Designing a minibinder for a Lachnospiraceae nucleotidyltransferase family protein

Target sequence: MQTFANTGIKTEVIDEIISFAKKHDIHCVILFGSRARGDFKRTSDIDIAASGGDFDRFALDVDEETSTLLEFDIVDLDRDMQDALRESIRREGRILFEKVRKFLCVIGKYEGYL

Starting binder: MSEREARLRPEVREEIEKAIRDDEAFILYLQAKIRFLEAQLRNPRFTDEEAVRRARKRIARAQIFIRHKREDIARLRRALA

The predicted pose of the binder on its target:
Amino acid sequence: MQTFANTGIKTEVIDEIISFAKKHDIHCVILFGSRARGDFKRTSDIDIAASGGDFDRFALDVDEETSTLLEFDIVDLDRDMQDALRESIRREGRILFEKVRKFLCVIGKYEGYL
Amino acid sequence: MSEREARLRPEVREEIEKAIRDDEAFILYLQAKIRFLEAQLRNPRFTDEEAVRRARKRIARAQIFIRHKREDIARLRRALA
Repeated sequence: MQTFANTGIKTEVIDEIISFAKKHDIHCVILFGSRARGDFKRTSDIDIAASGGDFDRFALDVDEETSTLLEFDIVDLDRDMQDALRESIRREGRILFEKVRKFLCVIGKYEGYL
Repeated sequence: MSEREARLRPEVREEIEKAIRDDEAFILYLQAKIRFLEAQLRNPRFTDEEAVRRARKRIARAQIFIRHKREDIARLRRALA
């Protein structure tokens, strides 16, 4: 069992995010930012990136239906993104959910898929 | 019958038509959500600064999603033509 205790995010919220990803056929969900690095504050946003599926429906559900008062910053890996942000996600991102193994390889080793 | 239409298998054509209908329904849902949020913002008792900020953010995001789905519908309709 993989735990995300060093993120300050309740397991219930992580499970909800994964459930919404499955509901909307999302291929990959990546935690990034301070909660991925471990230098978050109690009030820090939850920064996640996603690829595949119906991103818009996924983002709506995560923002409005998760059991947290924390604000989400949800970005679409498949649309335009600043190069600095894409590099930050590649460098520090932590996989919350992955349907296809190739995203794990891309996040961990190579630039070609981000 | 266009050349693209002649090449589409019936099940692929039906999948595209369903995707268009699903996106049209989602646009209607988002438009209703925007109307609800705009009504909240017009309510003089809706004054909490953070709630107002969040309502405006949700409106802006829904408008972006409507644009995305309209672009998707346009692309899907070309595939049927």

The target site is a largely acidic helical stretch from Phe55 to Glu65, including Arg57 and the nonpolar Leu60, with loop and strand residues such as Asp54, Glu71 and Arg79 nearby. The 81-residue binder faces it with two helices. All structures and binding effects here are inferred by computation, not observed.

Q: What happens when the binder's arginine 9 goes to proline and lysine 33 to arginine?

A: The variant is expected to be a stronger binder and becomes the current lead. Loop position 9 makes no steady target contact either way. On helix 1, Arg33 keeps the lysine's salt bridge to target Glu64, while binder Tyr29 gains contact with target Leu60. Arginine's broad charged tip may suit this acidic patch, though neither mutation is tested alone.

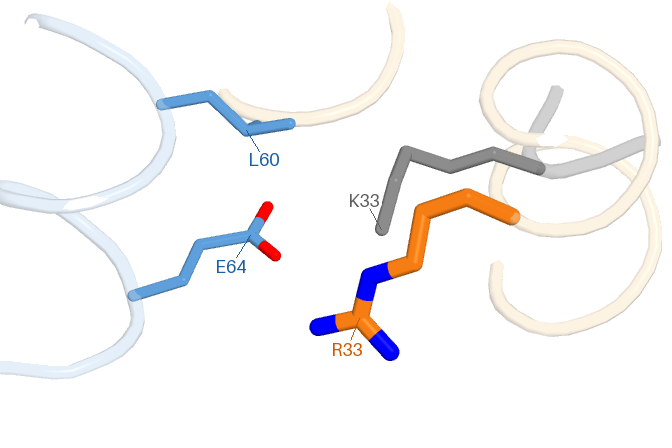
Lysine 33 to arginine near target Leu60 and Glu64, with the old side chain gray, the new one orange and target residues blue. Here and below, any dashes link polar atoms that lie close in one sampled model; the description keeps to bonds found in a majority of the models.

Q: What about aspartate 23 to glutamate with lysine 69 to tyrosine?

A: The predicted effect is strongly negative, and no reliable bound arrangement emerges. In the current lead, Asp23 on helix 1 pairs with target Arg57, and Lys69 on helix 2 with target Asp54. Tyrosine gives up the positive charge and glutamate lengthens the acid, so either could upset these pairings.

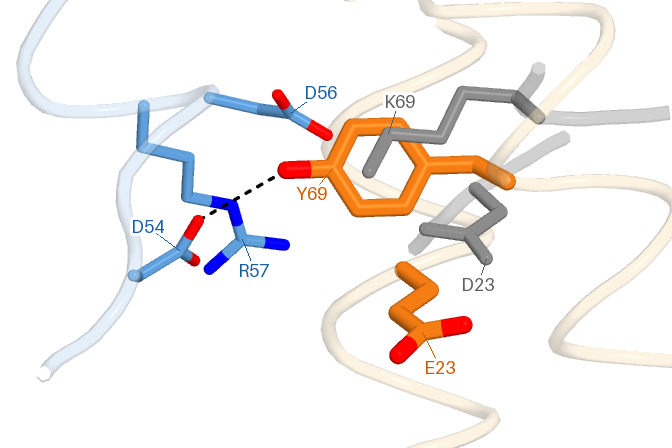
Lysine 69 to tyrosine and aspartate 23 to glutamate, with target Asp54, Asp56 and Arg57.

Q: How does tyrosine 29 to arginine with arginine 58 to lysine fare?

A: The pair is predicted to be beneficial and is carried forward. Arg29 lies against target Leu60 as tyrosine did, and adds salt bridges to Asp61 and Glu64, plausibly suiting a nonpolar spot edged by acids. On helix 2, position 58 trades target Asp63 for Glu71. The binder also shifts, letting its Arg33 reach Asp63, so the credit cannot be divided.

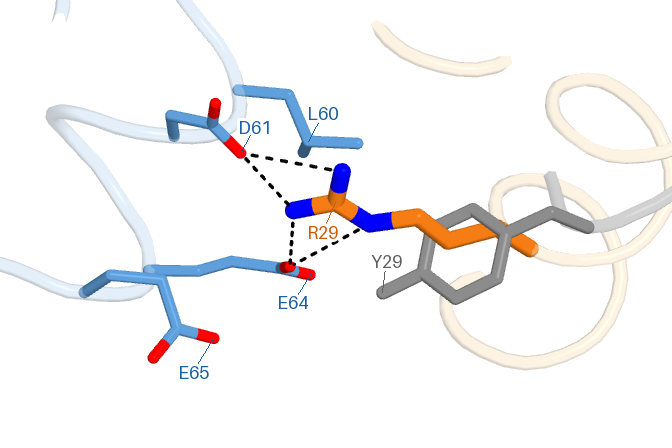
Tyrosine 29 to arginine, with target Leu60, Asp61, Glu64 and Glu65.

Q: What comes of arginine 7 to glutamate and arginine 61 to glutamine?

A: This variant is superior by the score and becomes the current lead. Loop position 7 has no lasting target contact before or after. On helix 2, Arg61 rested on target Ile74 and hydrogen-bonded to its backbone, whereas Gln61 only grazes it. These contacts do not explain the gain.

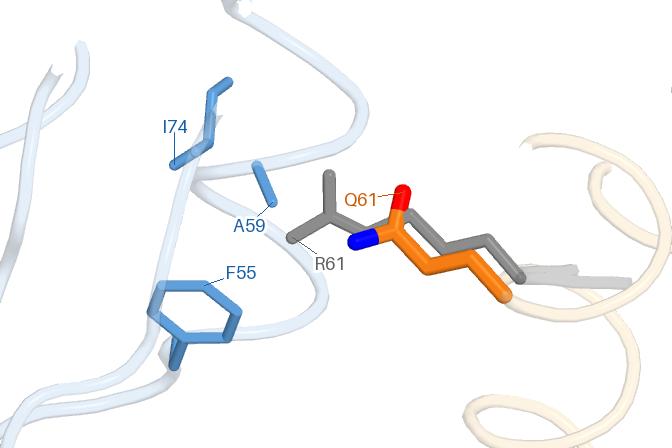
Arginine 61 to glutamine, with target Phe55, Ala59 and Ile74.

Q: And aspartate 23 to tyrosine with phenylalanine 26 to leucine?

A: These mutations are predicted to weaken binding greatly, leaving the binder's placement uncertain. Tyrosine cannot form Asp23's salt bridge to target Arg57. Phe26, on helix 1, spreads across target Asp56, Arg57 and Leu60, a surface the smaller leucine probably cannot cover.

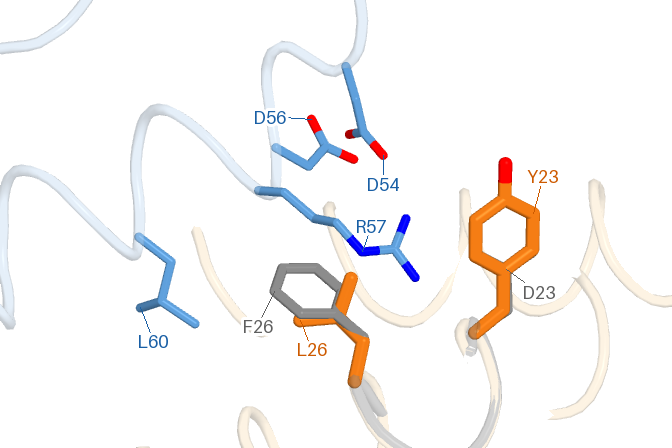
Phenylalanine 26 to leucine and aspartate 23 to tyrosine, overlaid on the earlier design's pose, with target Asp54, Asp56, Arg57 and Leu60.

Q: What if arginine 29 goes to tyrosine and phenylalanine 65 to aspartate?

A: A much weaker binder is expected, with no dependable docking position. Tyrosine lacks the charge that ties Arg29 to target Asp61 and Glu64. On helix 2, Phe65 nestles against target Phe55, Asp56 and Ala59, where aspartate would supply little nonpolar surface and might repel Asp56.

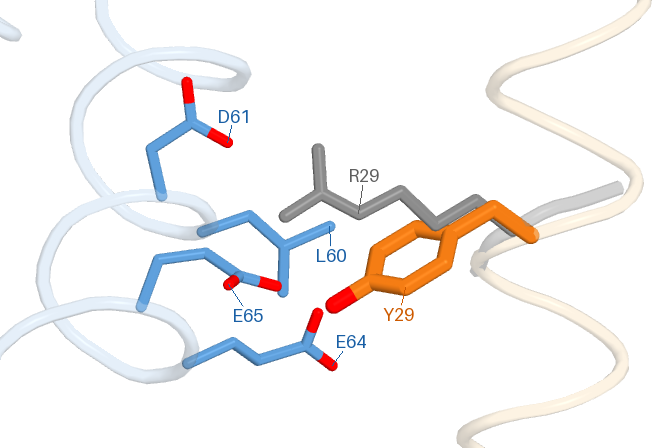
Arginine 29 to tyrosine, overlaid on the earlier design's pose, with target Leu60, Asp61, Glu64 and Glu65.

Q: How do glutamine 61 to isoleucine and histidine 68 to tryptophan perform?

A: Together they are predicted to be highly deleterious, and the model cannot place the binder with confidence. Gln61 only brushes target Ile74, but His68 on helix 2 hydrogen-bonds to target Asp56 and leans on Arg79. Tryptophan may be too bulky there, although the isoleucine could also contribute.

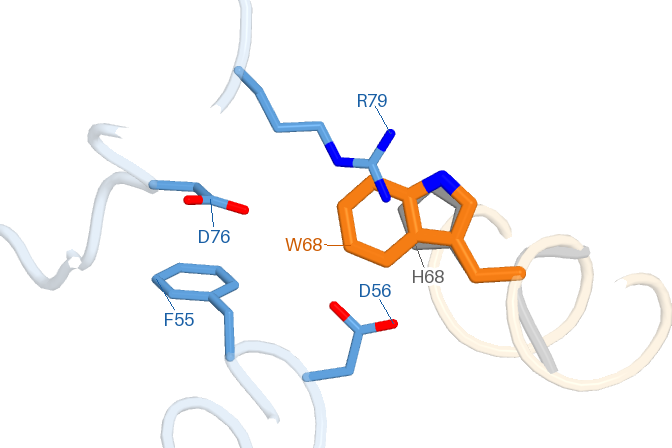
Histidine 68 to tryptophan, overlaid on the earlier design's pose, with target Phe55, Asp56, Asp76 and Arg79.

Q: What follows from aspartate 22 to glutamine plus aspartate 23 to glycine?

A: The variant is far inferior by the score. Position 22 on helix 1 keeps its backbone hydrogen bond to target Arg57, but Gly23 cannot make the salt bridge to that arginine. Binder Lys69 also loses target Asp54. Glycine may additionally loosen the helix.

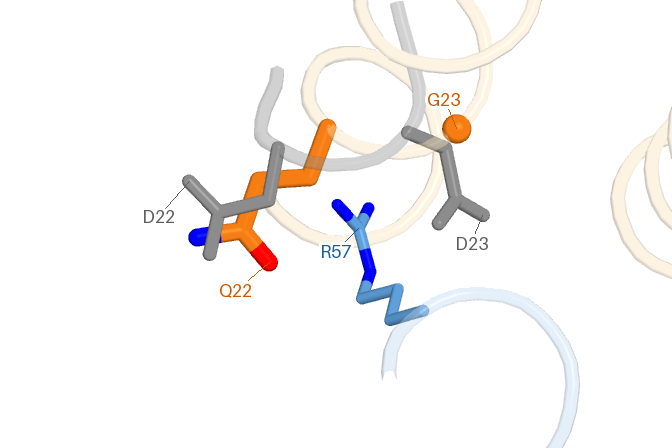
Aspartate 22 to glutamine and aspartate 23 to glycine, with target Arg57.

Q: What is the effect of aspartate 22 to asparagine with arginine 33 to lysine?

A: The predicted effect is negative. Asn22 preserves the backbone bond to target Arg57. Lys33 still forms salt bridges with target Asp63 and Glu64 and touches Leu60, but no longer lies snugly against Glu64. That lost fit, or the lost charge at position 22, could be responsible.

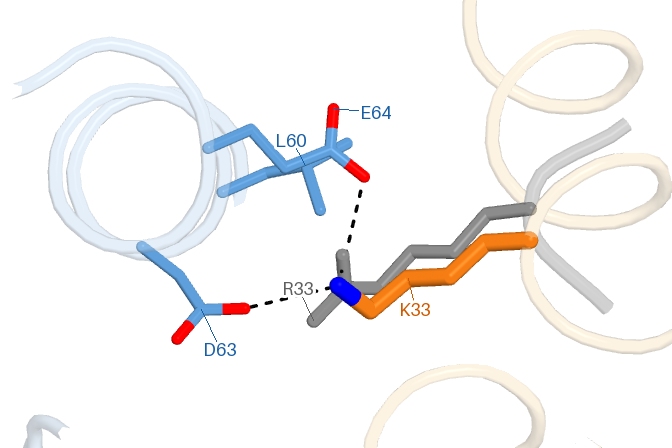
Arginine 33 to lysine, with target Leu60, Asp63 and Glu64.

Q: What about aspartate 23 to isoleucine and leucine 30 to isoleucine?

A: Binding is predicted to weaken sharply. Ile23 hardly reaches target Arg57 and has no charge to offer it. On helix 1, Leu30 sat against target Leu60, which Ile30 merely skims, perhaps because it branches closer to the backbone. Binder Lys58 also loses its bridge to target Glu71.

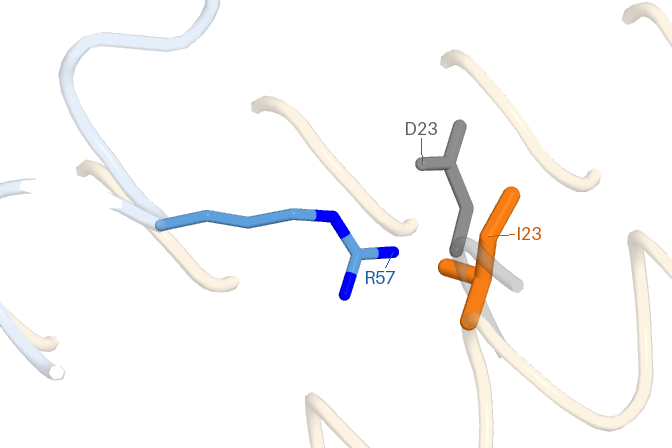
Aspartate 23 to isoleucine, with target Arg57.

Q: How does phenylalanine 26 to leucine fare with phenylalanine 65 to tyrosine?

A: This variant is expected to be a far weaker binder. Tyr65 retains the contacts with target Phe55, Asp56 and Ala59, whereas Leu26 keeps Arg57 but loses Asp56 and Leu60. That points toward position 26, without clearing the tyrosine's added hydroxyl.

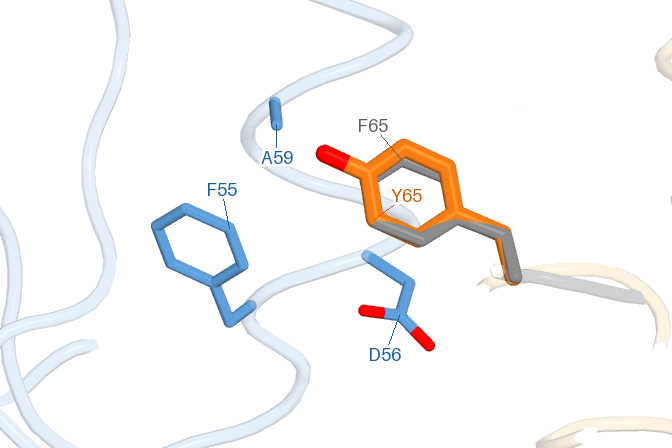
Phenylalanine 65 to tyrosine, with target Phe55, Asp56 and Ala59.

Q: And aspartate 23 to isoleucine with lysine 57 to alanine?

A: The combination is predicted to be deleterious. Target Arg57 loses both its salt bridge from position 23 and its backbone bond with binder Asp22. On helix 2, alanine drops the bridge from binder Lys57 to target Asp73. The setback is smaller than when Ile23 accompanies Ile30, hinting that the binder's Leu30 matters more than its Lys57.

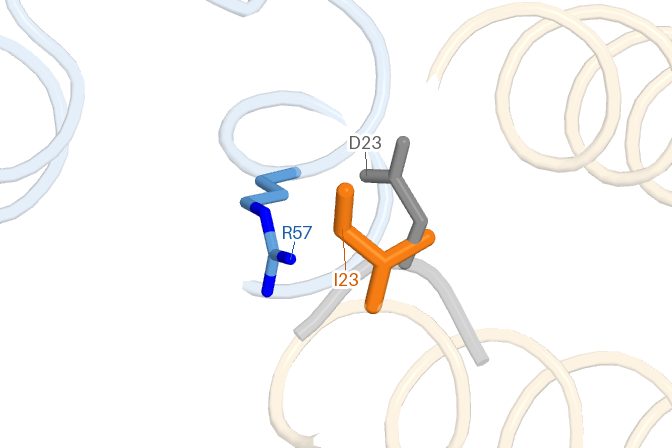
Aspartate 23 to isoleucine, with target Arg57.

Q: What do phenylalanine 26 to methionine and arginine 29 to tyrosine do?

A: Their predicted effect is markedly negative. Met26 touches target Asp56 and Arg57 but misses Leu60, and binder Arg33 leaves Leu60 too. Tyr29 stays on that leucine, yet swaps the salt bridges to Asp61 and Glu64 for a hydrogen bond to Glu64. Both packing and charge pairing appear to suffer.

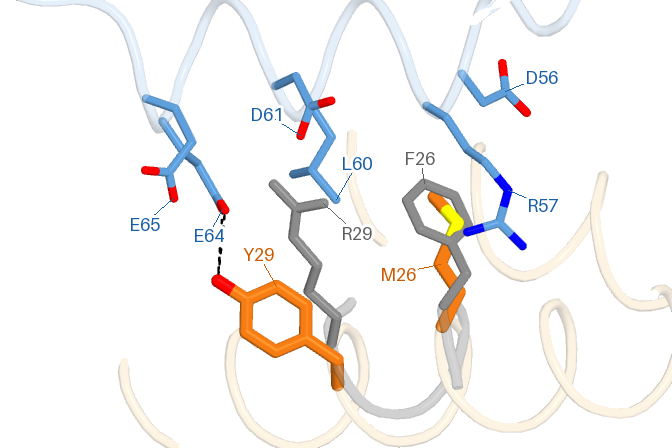
Phenylalanine 26 to methionine and arginine 29 to tyrosine, with target Asp56, Arg57, Leu60, Asp61, Glu64 and Glu65.

Q: What happens with phenylalanine 26 to leucine and arginine 33 to lysine?

A: The variant is greatly inferior by the score. Leu26 retains only target Arg57, and Lys33 keeps its salt bridges but stops pressing on Leu60 and Glu64. Binder Arg29 also slips off Leu60. Binder Phe65 gains contact with that leucine, apparently too little to compensate.

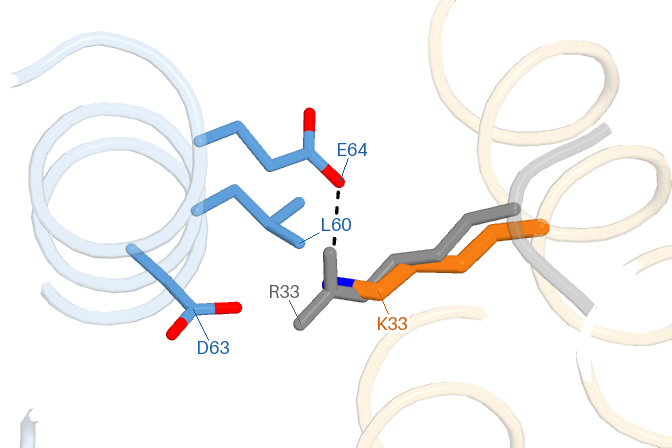
Arginine 33 to lysine, with target Leu60, Asp63 and Glu64.

Q: How about lysine 58 to tyrosine with histidine 68 to arginine?

A: A far weaker binder is expected, and no convincing complex is found. In the current lead, Lys58 bridges target Asp63 and Glu71, which neutral tyrosine cannot do. Arg68 would put a long, positive side chain beside target Arg79, possibly causing crowding or repulsion.

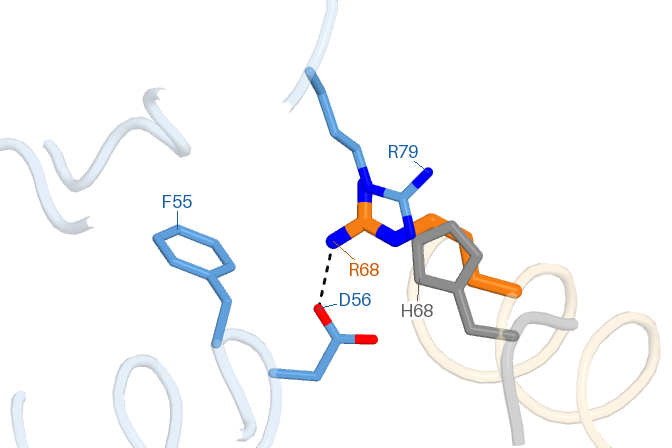
Histidine 68 to arginine, with target Phe55, Asp56 and Arg79.

Q: What results from arginine 54 to histidine and histidine 68 to aspartate?

A: The pair is predicted to be neutral, so the current lead stays. On helix 2, His54 gives up arginine's salt bridge to target Asp45 but hydrogen-bonds to Glu71, which binder Lys58 releases. Asp68 gains a bridge to target Arg79 while sitting near the like-charged Asp56. Gains and losses may cancel.

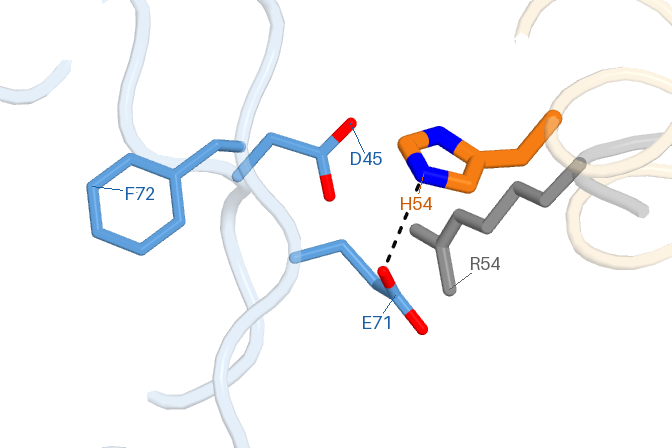
Arginine 54 to histidine, with target Asp45, Glu71 and Phe72.

Q: What of phenylalanine 26 to methionine with arginine 33 to lysine?

A: These mutations are predicted to weaken binding substantially. Met26 reaches target Arg57 and Leu60 but not Asp56, while Lys33 keeps its salt bridges and loses its close fit against Glu64. Flexible methionine seems a poor substitute for the flat ring, though the lysine may share the blame.

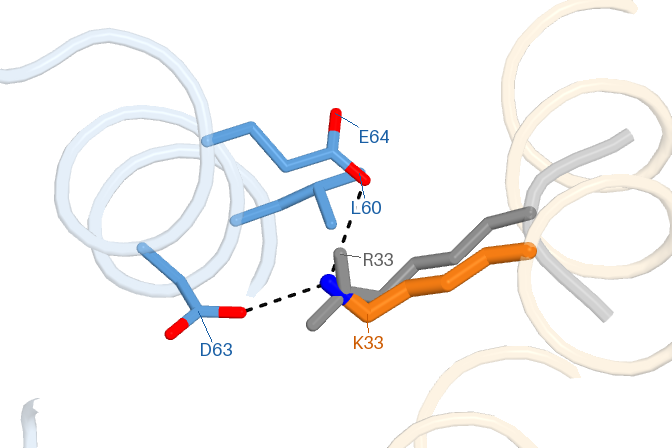
Arginine 33 to lysine, with target Leu60, Asp63 and Glu64.

Q: Which design is best overall?

A: It is the one carrying Glu7, Pro9, Arg29, Arg33, Lys58 and Gln61. It is expected to be a much stronger binder than the start, and its interface is modelled with confidence.

Final binder: MSEREAELPPEVREEIEKAIRDDEAFILRLQARIRFLEAQLRNPRFTDEEAVRRARKKIAQAQIFIRHKREDIARLRRALA

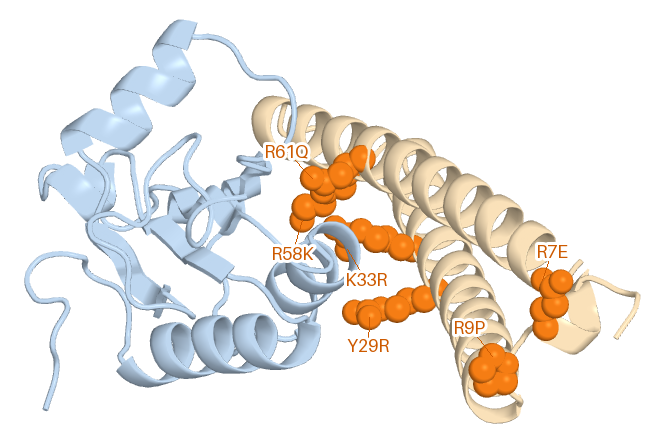
The final complex, with the target pale blue, the binder pale orange and side chains that differ from the start as orange spheres.

Q: What does this target want from a binder?

A: Because the mutations come in pairs, each position's role is inferred. On binder helix 1, the predictions favor Asp23 facing target Arg57, Phe26 spanning Asp56, Arg57 and Leu60, and Leu30 against Leu60. They favor arginines at 29 and 33, which cover that leucine while reaching the acids Asp61, Asp63 and Glu64.

On helix 2, they favor Phe65 against target Phe55 and Ala59, and lysines at 57, 58 and 69 facing target acids. Position 68 seems to suit a compact polar residue, and position 61 needs little contact.

The predictions argue against replacing Asp23, exchanging the Phe26 ring for leucine or methionine, putting an acid at 65 or a large side chain at 68, and removing the positive charges at 29, 58 or 69.